The target is a bacterial polymerase beta nucleotidyltransferase domain-containing protein.

Target sequence: MTVKLEYKEQLILIIHKYLPMATIYLFGSRARGDHSSTSDIDLAVDAGAPIAFSLLLKILSEIDGSTIPMKVDVVDMNSASEAIKESIKREGIIWTK

Starting nanobody, numbered sequentially along the chain: QVQLVESGGGLVQAGGSLRLSCAASGRTDGILLTGWFRQAPGKEREFVAVVDEISGSTDYAHSVKGRFTISRDNAKNTVYLQMNSLKPEDTAVYYCAVRALVTEHRSSLYWGQGTQVTVSS

Backbone model:
Amino acid sequence: MTVKLEYKEQLILIIHKYLPMATIYLFGSRARGDHSSTSDIDLAVDAGAPIAFSLLLKILSEIDGSTIPMKVDVVDMNSASEAIKESIKREGIIWTK
Amino acid sequence: QVQLVESGGGLVQAGGSLRLSCAASGRTDGILLTGWFRQAPGKEREFVAVVDEISGSTDYAHSVKGRFTISRDNAKNTVYLQMNSLKPEDTAVYYCAVRALVTEHRSSLYWGQGTQVTVSS
């Protein structure tokens, strides 16, 4: 289990509250399997278009106010660097359909 | 690490104005977004405004659009919230927040301690 189911469900719920149709990917060390229990959770979100900064900040604020103990970063896939996009393509784990 | 100090809060009559400041210190070279949130007693913290530190683009909550303006000072590391036409409903603790890089590829969200704004009718 790369991320506890409880946290995964919370993160999907928070993100889909603001972006209900978005595809969510796990990437980074937890997707690769070289993480520790305290490693950050790296998520990429594909909303089909760039995410408004206000929505991104609302999502990050709500995650920060949750009970999830590790840090969570959320990257907008449609504004991400090519390096990040390639990482997601290579190693990303889709959380939503 | 970035440290944020809000200032400029206080008591003001309805229809009045206040200007809040958010001064950043520490590792400020990686700040990506600076925003304002507010929290009234018994309510959830709500988004107010954001500025993209790179492009200068801004966005606002519907409830404050046209009355509040977020801006950056040419003096480094300070973001302002100009609040005009204040209403009693704007009464809250106002928090500055930044999304800033912690490494080349990762960011985190940092918060100030808050400043009280009270709008009397």
């Amino acid at each position: 289990m790369t991320v506890k189911l409880e946290y995964k469900e919370q993160l999907i719920l928070i993100i889909h509250k603001y972006l209900p149709m978005a595809t969510i990917y796990l990437f980074g060390s937890r997707a690769r399997g070289d993480h520790s229990s305290t490693s950050d959770i790296d998520l990429a979100v594909d909303a089909g278009a760039p995410i408004a900064f206000s929505l991104l900040l609302k999502i990050l604020s709500e995650i920060d106010g949750s009970t999830i103990p590790m840090k969570v970063d959320v990257v907008d896939m449609n504004s991400a660097s090519e390096a990040i996009k390639e990482s997601i393509k290579r190693e990303g784990i889709i959380w939503t359909k | 690490q970035v440290q944020l100090v809000e200032s400029g809060g206080g008591l003001v009559q309805a229809g009045g104005s206040l200007r809040l400041s958010c001064a950043a210190s520490g590792r400020t070279d990686g700040i990506l977004l600076t925003g304002w949130f507010r929290q009234a007693p018994g309510k959830e913290r709500e988004f107010v405004a954001v500025v993209d530190e790179i492009s200068g683009s801004t966005d606002y909550a519907h409830s404050v659009k046209g009355r509040f303006t977020i801006s950056r000072d040419n003096a480094k590391n300070t973001v302002y919230l100009q609040m005009n036409s204040l209403k009693p409903e704007d009464t809250a603790v106002y928090y500055c927040a930044v999304r800033a890089l912690v490494t080349e590829h990762r960011s985190s969200l940092y918060w100030g301690q808050g400043t009280q704004v009270t709008v009397s009718s």

All structures and binding outcomes here come from a model, and none was measured.

## Variant 1: Asp52→Asn

With Asp52→Asn introduced in the nanobody's CDR2, the predicted verdict was improved binding. Both side chains rested against the target's Phe53, so the contacts alone did not explain the gain. Asn is about the size of Asp but uncharged, which probably made it easier to accommodate beside an aromatic ring. This became the best design so far.

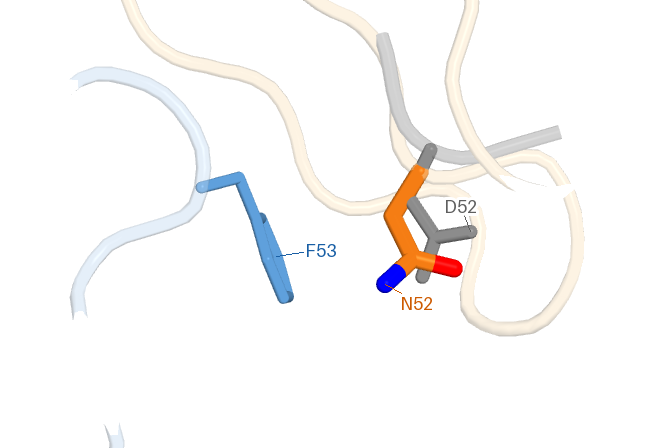
Asp52→Asn beside target Phe53, with the old side chain in gray, the new one in orange and target residues in blue. In every panel, a dashed line is a polar contact in that particular model; the text counts only contacts that most of the models share.

## Variant 2: Asn52→Arg

Following Asn52→Arg, the modelled complex was far less stable than with the best design so far. Arg still touched the target's Phe53, but it put a charge back beside the ring and added considerable length. Either could have been responsible, and Asn52 stayed.

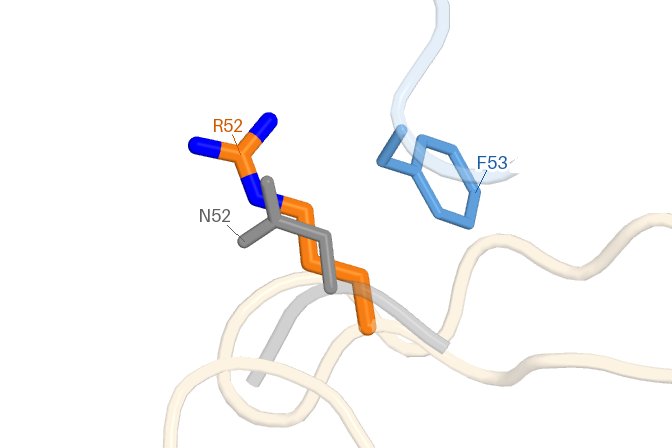
Asn52→Arg next to target Phe53.

## Variant 3: Arg106→Glu

Compared with the best design so far, the binder carrying Arg106→Glu in CDR3 showed a loss of predicted affinity. Arg had formed salt bridges with the target's Asp40 and Asp42, whereas Glu placed a negative charge near Asp40. The binder's Ser107 gained a backbone hydrogen bond to target Lys71, while Ser108 traded its hydrogen bond to that lysine for a packing contact. Turning attraction into repulsion was the likeliest cause, and Arg106 was kept.

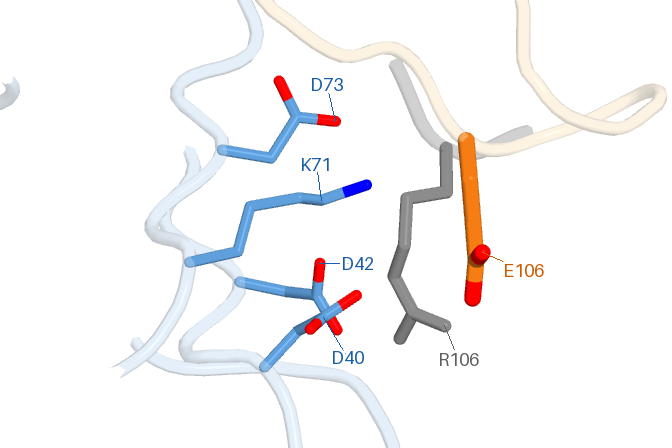
Arg106→Glu with target Asp40, Asp42, Lys71 and Asp73.

## Variant 4: Asn52→Gln

Asn52→Gln was predicted to leave binding essentially unchanged. Gln lay against the target's Phe53 as Asn had, suggesting that this CDR2 site could take a neutral amide one carbon longer. With nothing gained, Asn remained.

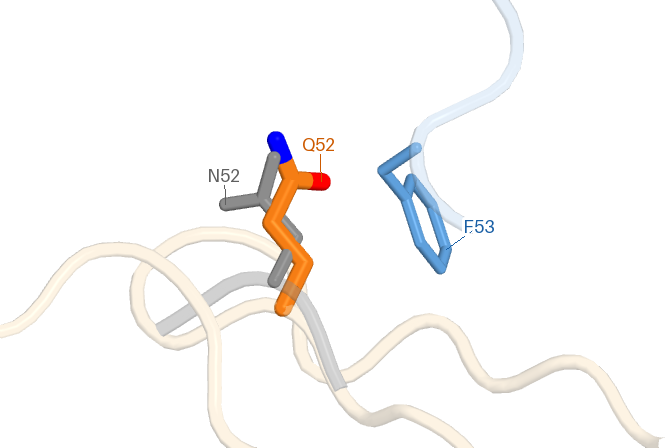
Asn52→Gln alongside target Phe53.

## Variant 5: Arg99→Tyr

For the Arg99→Tyr variant in CDR3, computed affinity declined sharply. Arg had leaned on the target's Leu60, formed a salt bridge with Asp73 and hydrogen-bonded to the Val74 backbone. Tyr kept the Leu60 and Val74 interactions and reached Leu56, but could not supply the salt bridge.

Elsewhere, the binder's Ser107 lost its hydrogen bonds to Asp73, and Val50 lost touch with target Ser54. New contacts from the binder's Leu33, Arg45 and Arg106 apparently could not compensate, so Arg99 stayed.

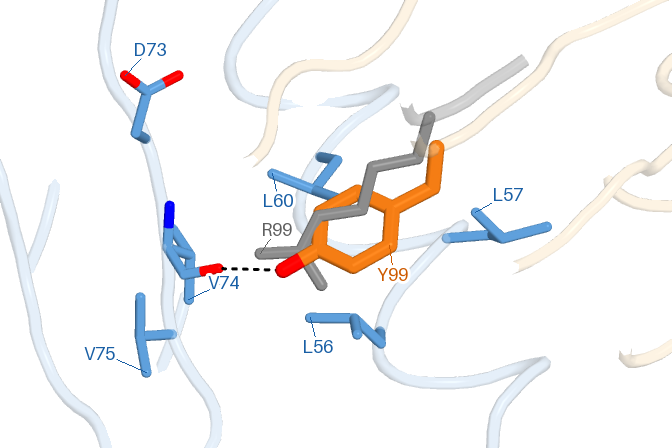
Arg99→Tyr among target Leu56, Leu57, Leu60, Asp73, Val74 and Val75.

## Variant 6: Ser55→Tyr

Versus the best design so far, Ser55→Tyr in CDR2 was predicted to bind far worse. Ser had only grazed the target's Phe53. The model could not place the variant reliably, so there were no new contacts to interpret, although a large ring may simply not have fitted. The substitution was dropped.

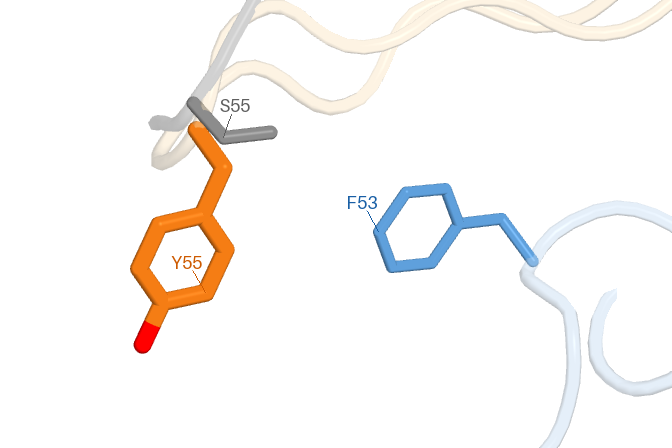
Ser55→Tyr near target Phe53, with the variant laid onto the earlier design's pose.

## Variant 7: Ser107→Val

With Ser107→Val in CDR3, the predicted verdict was severely impaired binding. Ser had hydrogen-bonded to the target's Asp73 through both its backbone and its side chain, and the variant had no dependable binding geometry. Val lacks a hydroxyl and would present a branched hydrocarbon to the carboxylate, a plausible reason for the loss. Ser107 was retained.

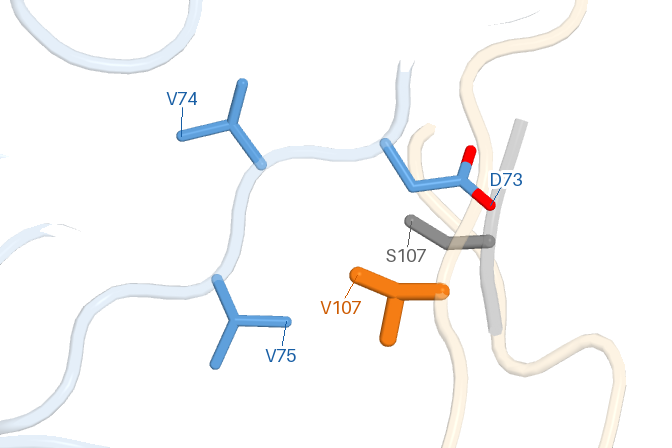
Ser107→Val with target Asp73, Val74 and Val75.

## Variant 8: Asn52→Ile

Following Asn52→Ile, the complex was predicted to be much less stable. Asn had sat against the target's Phe53, but with Ile the model found no convincing arrangement. A hydrophobic residue might seem a natural partner for Phe, yet its branching or lack of polarity may have disturbed CDR2. Of the side chains tried here, the neutral amides fared best, and Asn52 stayed.

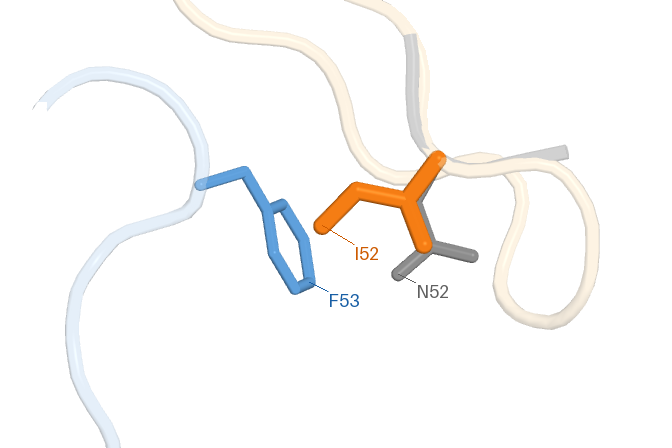
Asn52→Ile by target Phe53, overlaid on the earlier design's pose.

## Variant 9: Leu109→Gln

Relative to the best design so far, the binder carrying Leu109→Gln in CDR3 showed a large loss of predicted affinity. Leu had made a hydrophobic contact with the target's Leu60, and the variant's placement was too uncertain to read. A polar amide was probably a poor cover for that nonpolar helix surface, so Leu109 was kept.

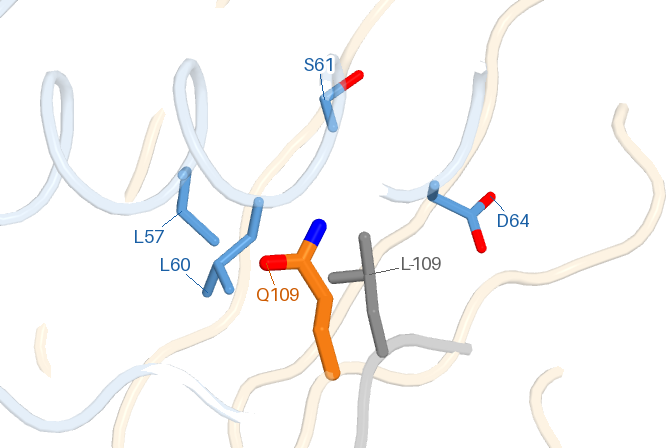
Leu109→Gln with target Leu57, Leu60, Ser61 and Asp64.

## Variant 10: Ser55→Thr

Ser55→Thr was predicted to make no real difference to binding. Ser had brushed the target's Phe53, and Thr made no consistent contact with the target. Taken with the Tyr result, this suggested a peripheral CDR2 position that contributed little but had limited room. Ser55 remained.

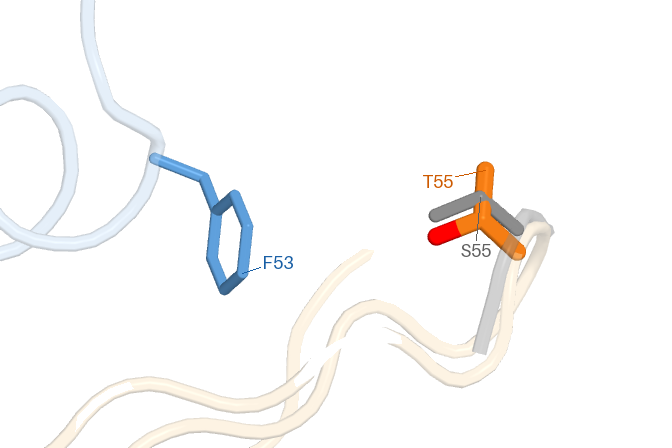
Ser55→Thr near target Phe53.

## Variant 11: Arg99→Lys

For the Arg99→Lys variant, modelled affinity declined. Lys preserved the salt bridge to the target's Asp73 and the contact with Leu60, and added one with Leu56. The binder's Leu33 and Arg45 also picked up target Leu57 and Ser61, respectively. However, the hydrogen bond to the Val74 backbone disappeared. Charge alone seemed insufficient, since Arg's broad guanidinium group could engage Asp73 and Val74 together. Arg99 stayed.

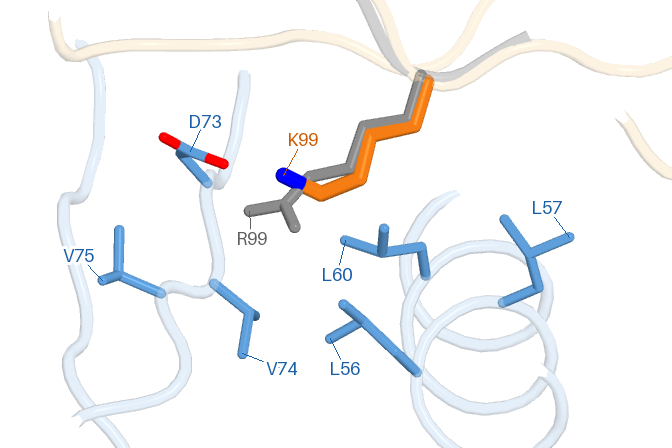
Arg99→Lys among target Leu56, Leu57, Leu60, Asp73, Val74 and Val75.

## Variant 12: His105→Met

Versus the best design so far, His105→Met in CDR3 was predicted to bind better. His had touched the target's Ile84, while Met lay across both Ala83 and Ile84. A flexible, nonpolar side chain probably matched this hydrophobic stretch of helix better than a polar ring did. Met105 was carried forward with Asn52 as the new best design so far.

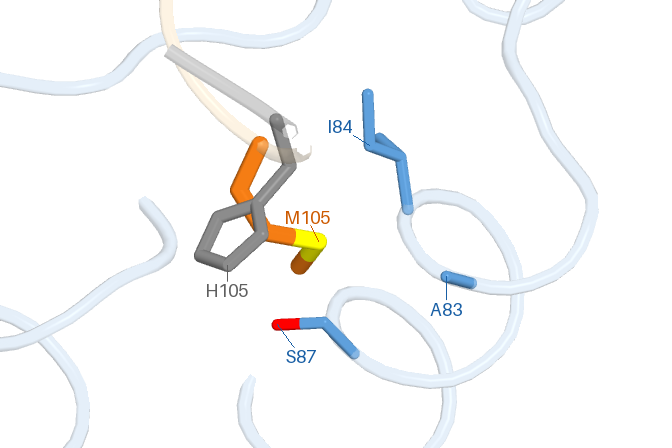
His105→Met with target Ala83, Ile84 and Ser87.

## Variant 13: Asp59→Tyr

When Asp59→Tyr was introduced in CDR2, the predicted verdict was greatly impaired binding. Asp had sat against the target's Ser54 and hydrogen-bonded to it. No trustworthy complex emerged for Tyr, which may have broken that bond, crowded the site, or both. Asp59 was retained.

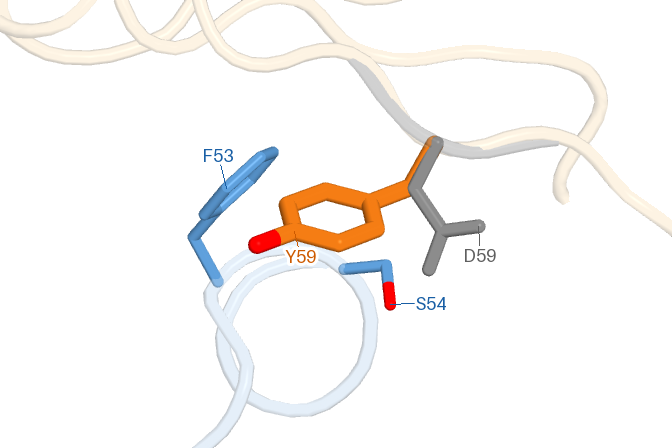
Asp59→Tyr with target Phe53 and Ser54, superimposed on the earlier design's pose.

## Variant 14: Arg99→Tyr with Met105 present

Following Arg99→Tyr, this time in the design containing Met105, the modelled complex was less stable. Tyr again touched the target's Leu56 and Leu60 and hydrogen-bonded to the Val74 backbone, but gave up the Asp73 salt bridge. The binder's Leu33 and Arg45 gained contacts, while its Ser57 lost touch with target Phe53. Ser107 kept its hydrogen bonds this time, which may explain why the drop was smaller than before. Arg99 was kept.

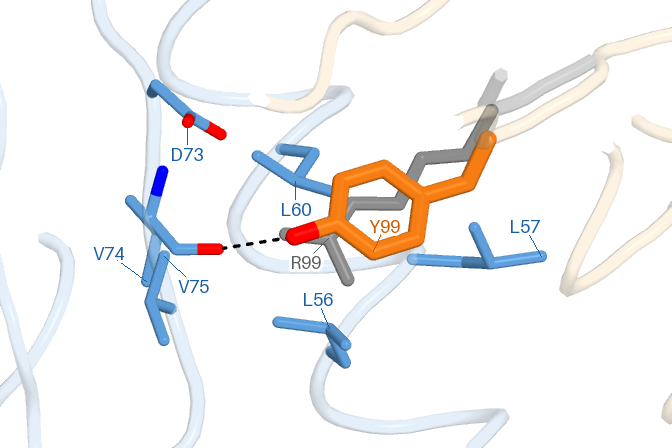
Arg99→Tyr with target Leu56, Leu57, Leu60, Asp73, Val74 and Val75.

## Variant 15: Glu104→Pro

Compared with the best design so far, the binder carrying Glu104→Pro in CDR3 showed about the same predicted affinity. Glu had only skimmed the target's Ile84, and Pro had no persistent partner. There was apparently little to lose here, and the loop tolerated proline's constrained backbone. Glu104 remained.

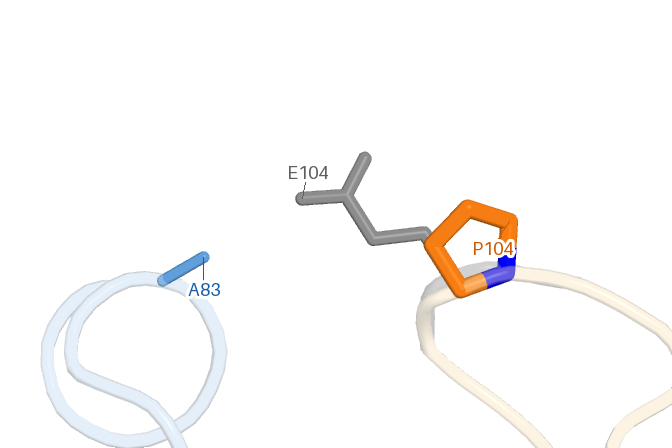
Glu104→Pro near target Ala83.

## Variant 16: Ser57→Arg

Ser57→Arg in CDR2 was predicted to weaken binding. Both residues touched the target's Phe53, so the contacts gave no clear explanation. As at binder position 52, a long, charged side chain may have been awkward beside the ring. Ser57 stayed.

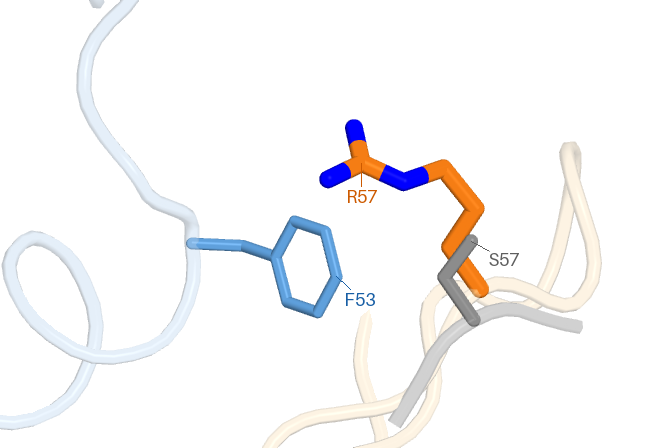
Ser57→Arg next to target Phe53.

## Variant 17: Val50→Ile

For the Val50→Ile variant in CDR2, predicted affinity fell steeply. Val had nestled against the target's Phe53, Ser54 and Leu57, whereas the Ile variant could not be positioned with confidence. Ile is only one carbon larger and similarly hydrophobic, so the result suggested a tight fit with no spare room. Val50 was kept.

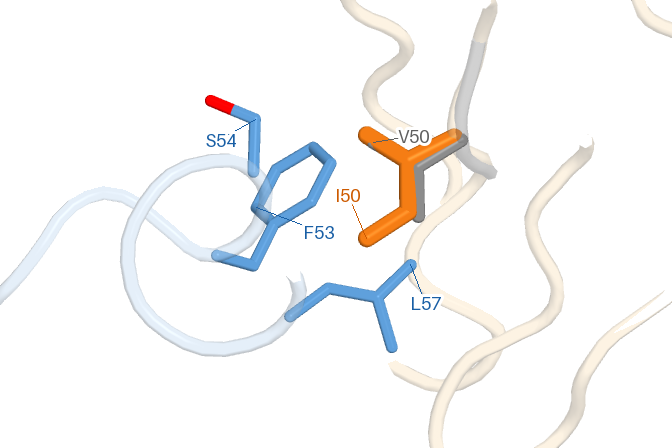
Val50→Ile with target Phe53, Ser54 and Leu57, laid onto the earlier design's pose.

## Variant 18: Ser57→Gly

Versus the best design so far, Ser57→Gly was predicted to bind about equally well. Ser's contact with the target's Phe53 dwindled to a faint touch with Gly. That contact was probably worth little, and staying small seemed to matter more at this position. Ser57 remained.

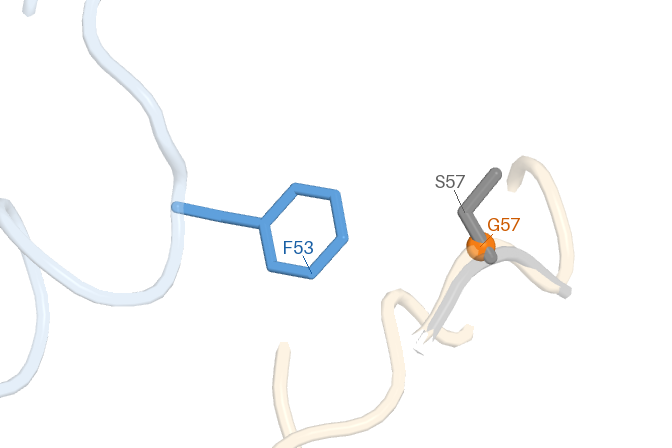
Ser57→Gly beside target Phe53.

## Variant 19: Arg99→Asn

With Arg99→Asn introduced, the predicted verdict was a major impairment. Asn still touched the target's Leu60, but lost both the Asp73 salt bridge and the hydrogen bond to the Val74 backbone. Tyr and Lys had each preserved one of these, while the short, neutral Asn apparently could replace neither. Arg99 stayed.

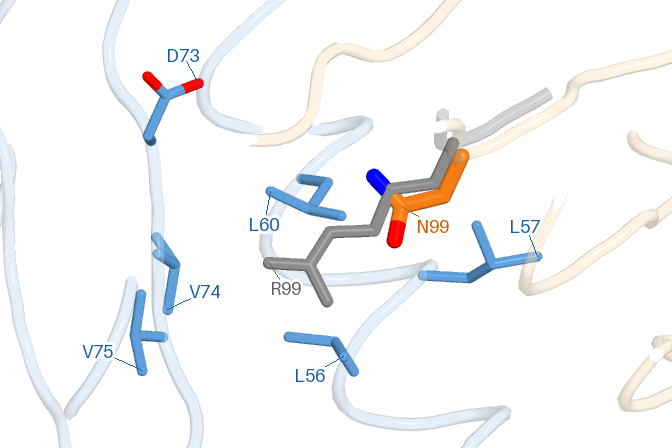
Arg99→Asn among target Leu56, Leu57, Leu60, Asp73, Val74 and Val75.

## The resulting design

The best design overall carried Asp52→Asn and His105→Met. It was predicted to bind far better than the starting nanobody, with a confidently modelled interface.

Final sequence: QVQLVESGGGLVQAGGSLRLSCAASGRTDGILLTGWFRQAPGKEREFVAVVNEISGSTDYAHSVKGRFTISRDNAKNTVYLQMNSLKPEDTAVYYCAVRALVTEMRSSLYWGQGTQVTVSS

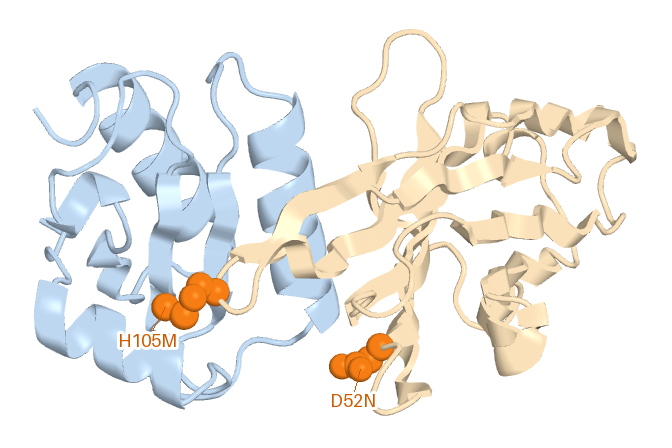
The whole final complex, with the target in pale blue, the binder in pale orange and the side chains that differ from the start as orange spheres.

## What this target wants from a binder

Along the target helix bearing Phe53, Leu57 and Leu60, the predictions favored closely fitted nonpolar side chains, with Val at binder position 50 and Leu at 109. Asp59 supplied a hydrogen bond to target Ser54. Beside Phe53, they favored a neutral amide at binder position 52 and small residues at 55 and 57. The binder's Leu33 and framework residues Phe37, Arg45, Phe47 and Trp111 also contacted this helix, though none was varied.

At the target's acidic residues, the predictions favored positive charge and hydrogen-bond donors from CDR3. Arg99 linked Asp73 and the Val74 backbone, Ser107 also engaged Asp73, and Arg106 paired with Asp40. Against target Ala83 and Ile84, flexible, hydrophobic Met was preferred to His at binder position 105.

The modelled results argued against added bulk at binder positions 50, 57 and 59, a large ring at 55, and charge or a branched hydrophobe at 52. They also disfavored a negative charge at 106, a polar residue at 109, and giving up the polar interactions of Arg99 or Ser107, even in exchange for extra hydrophobic contact.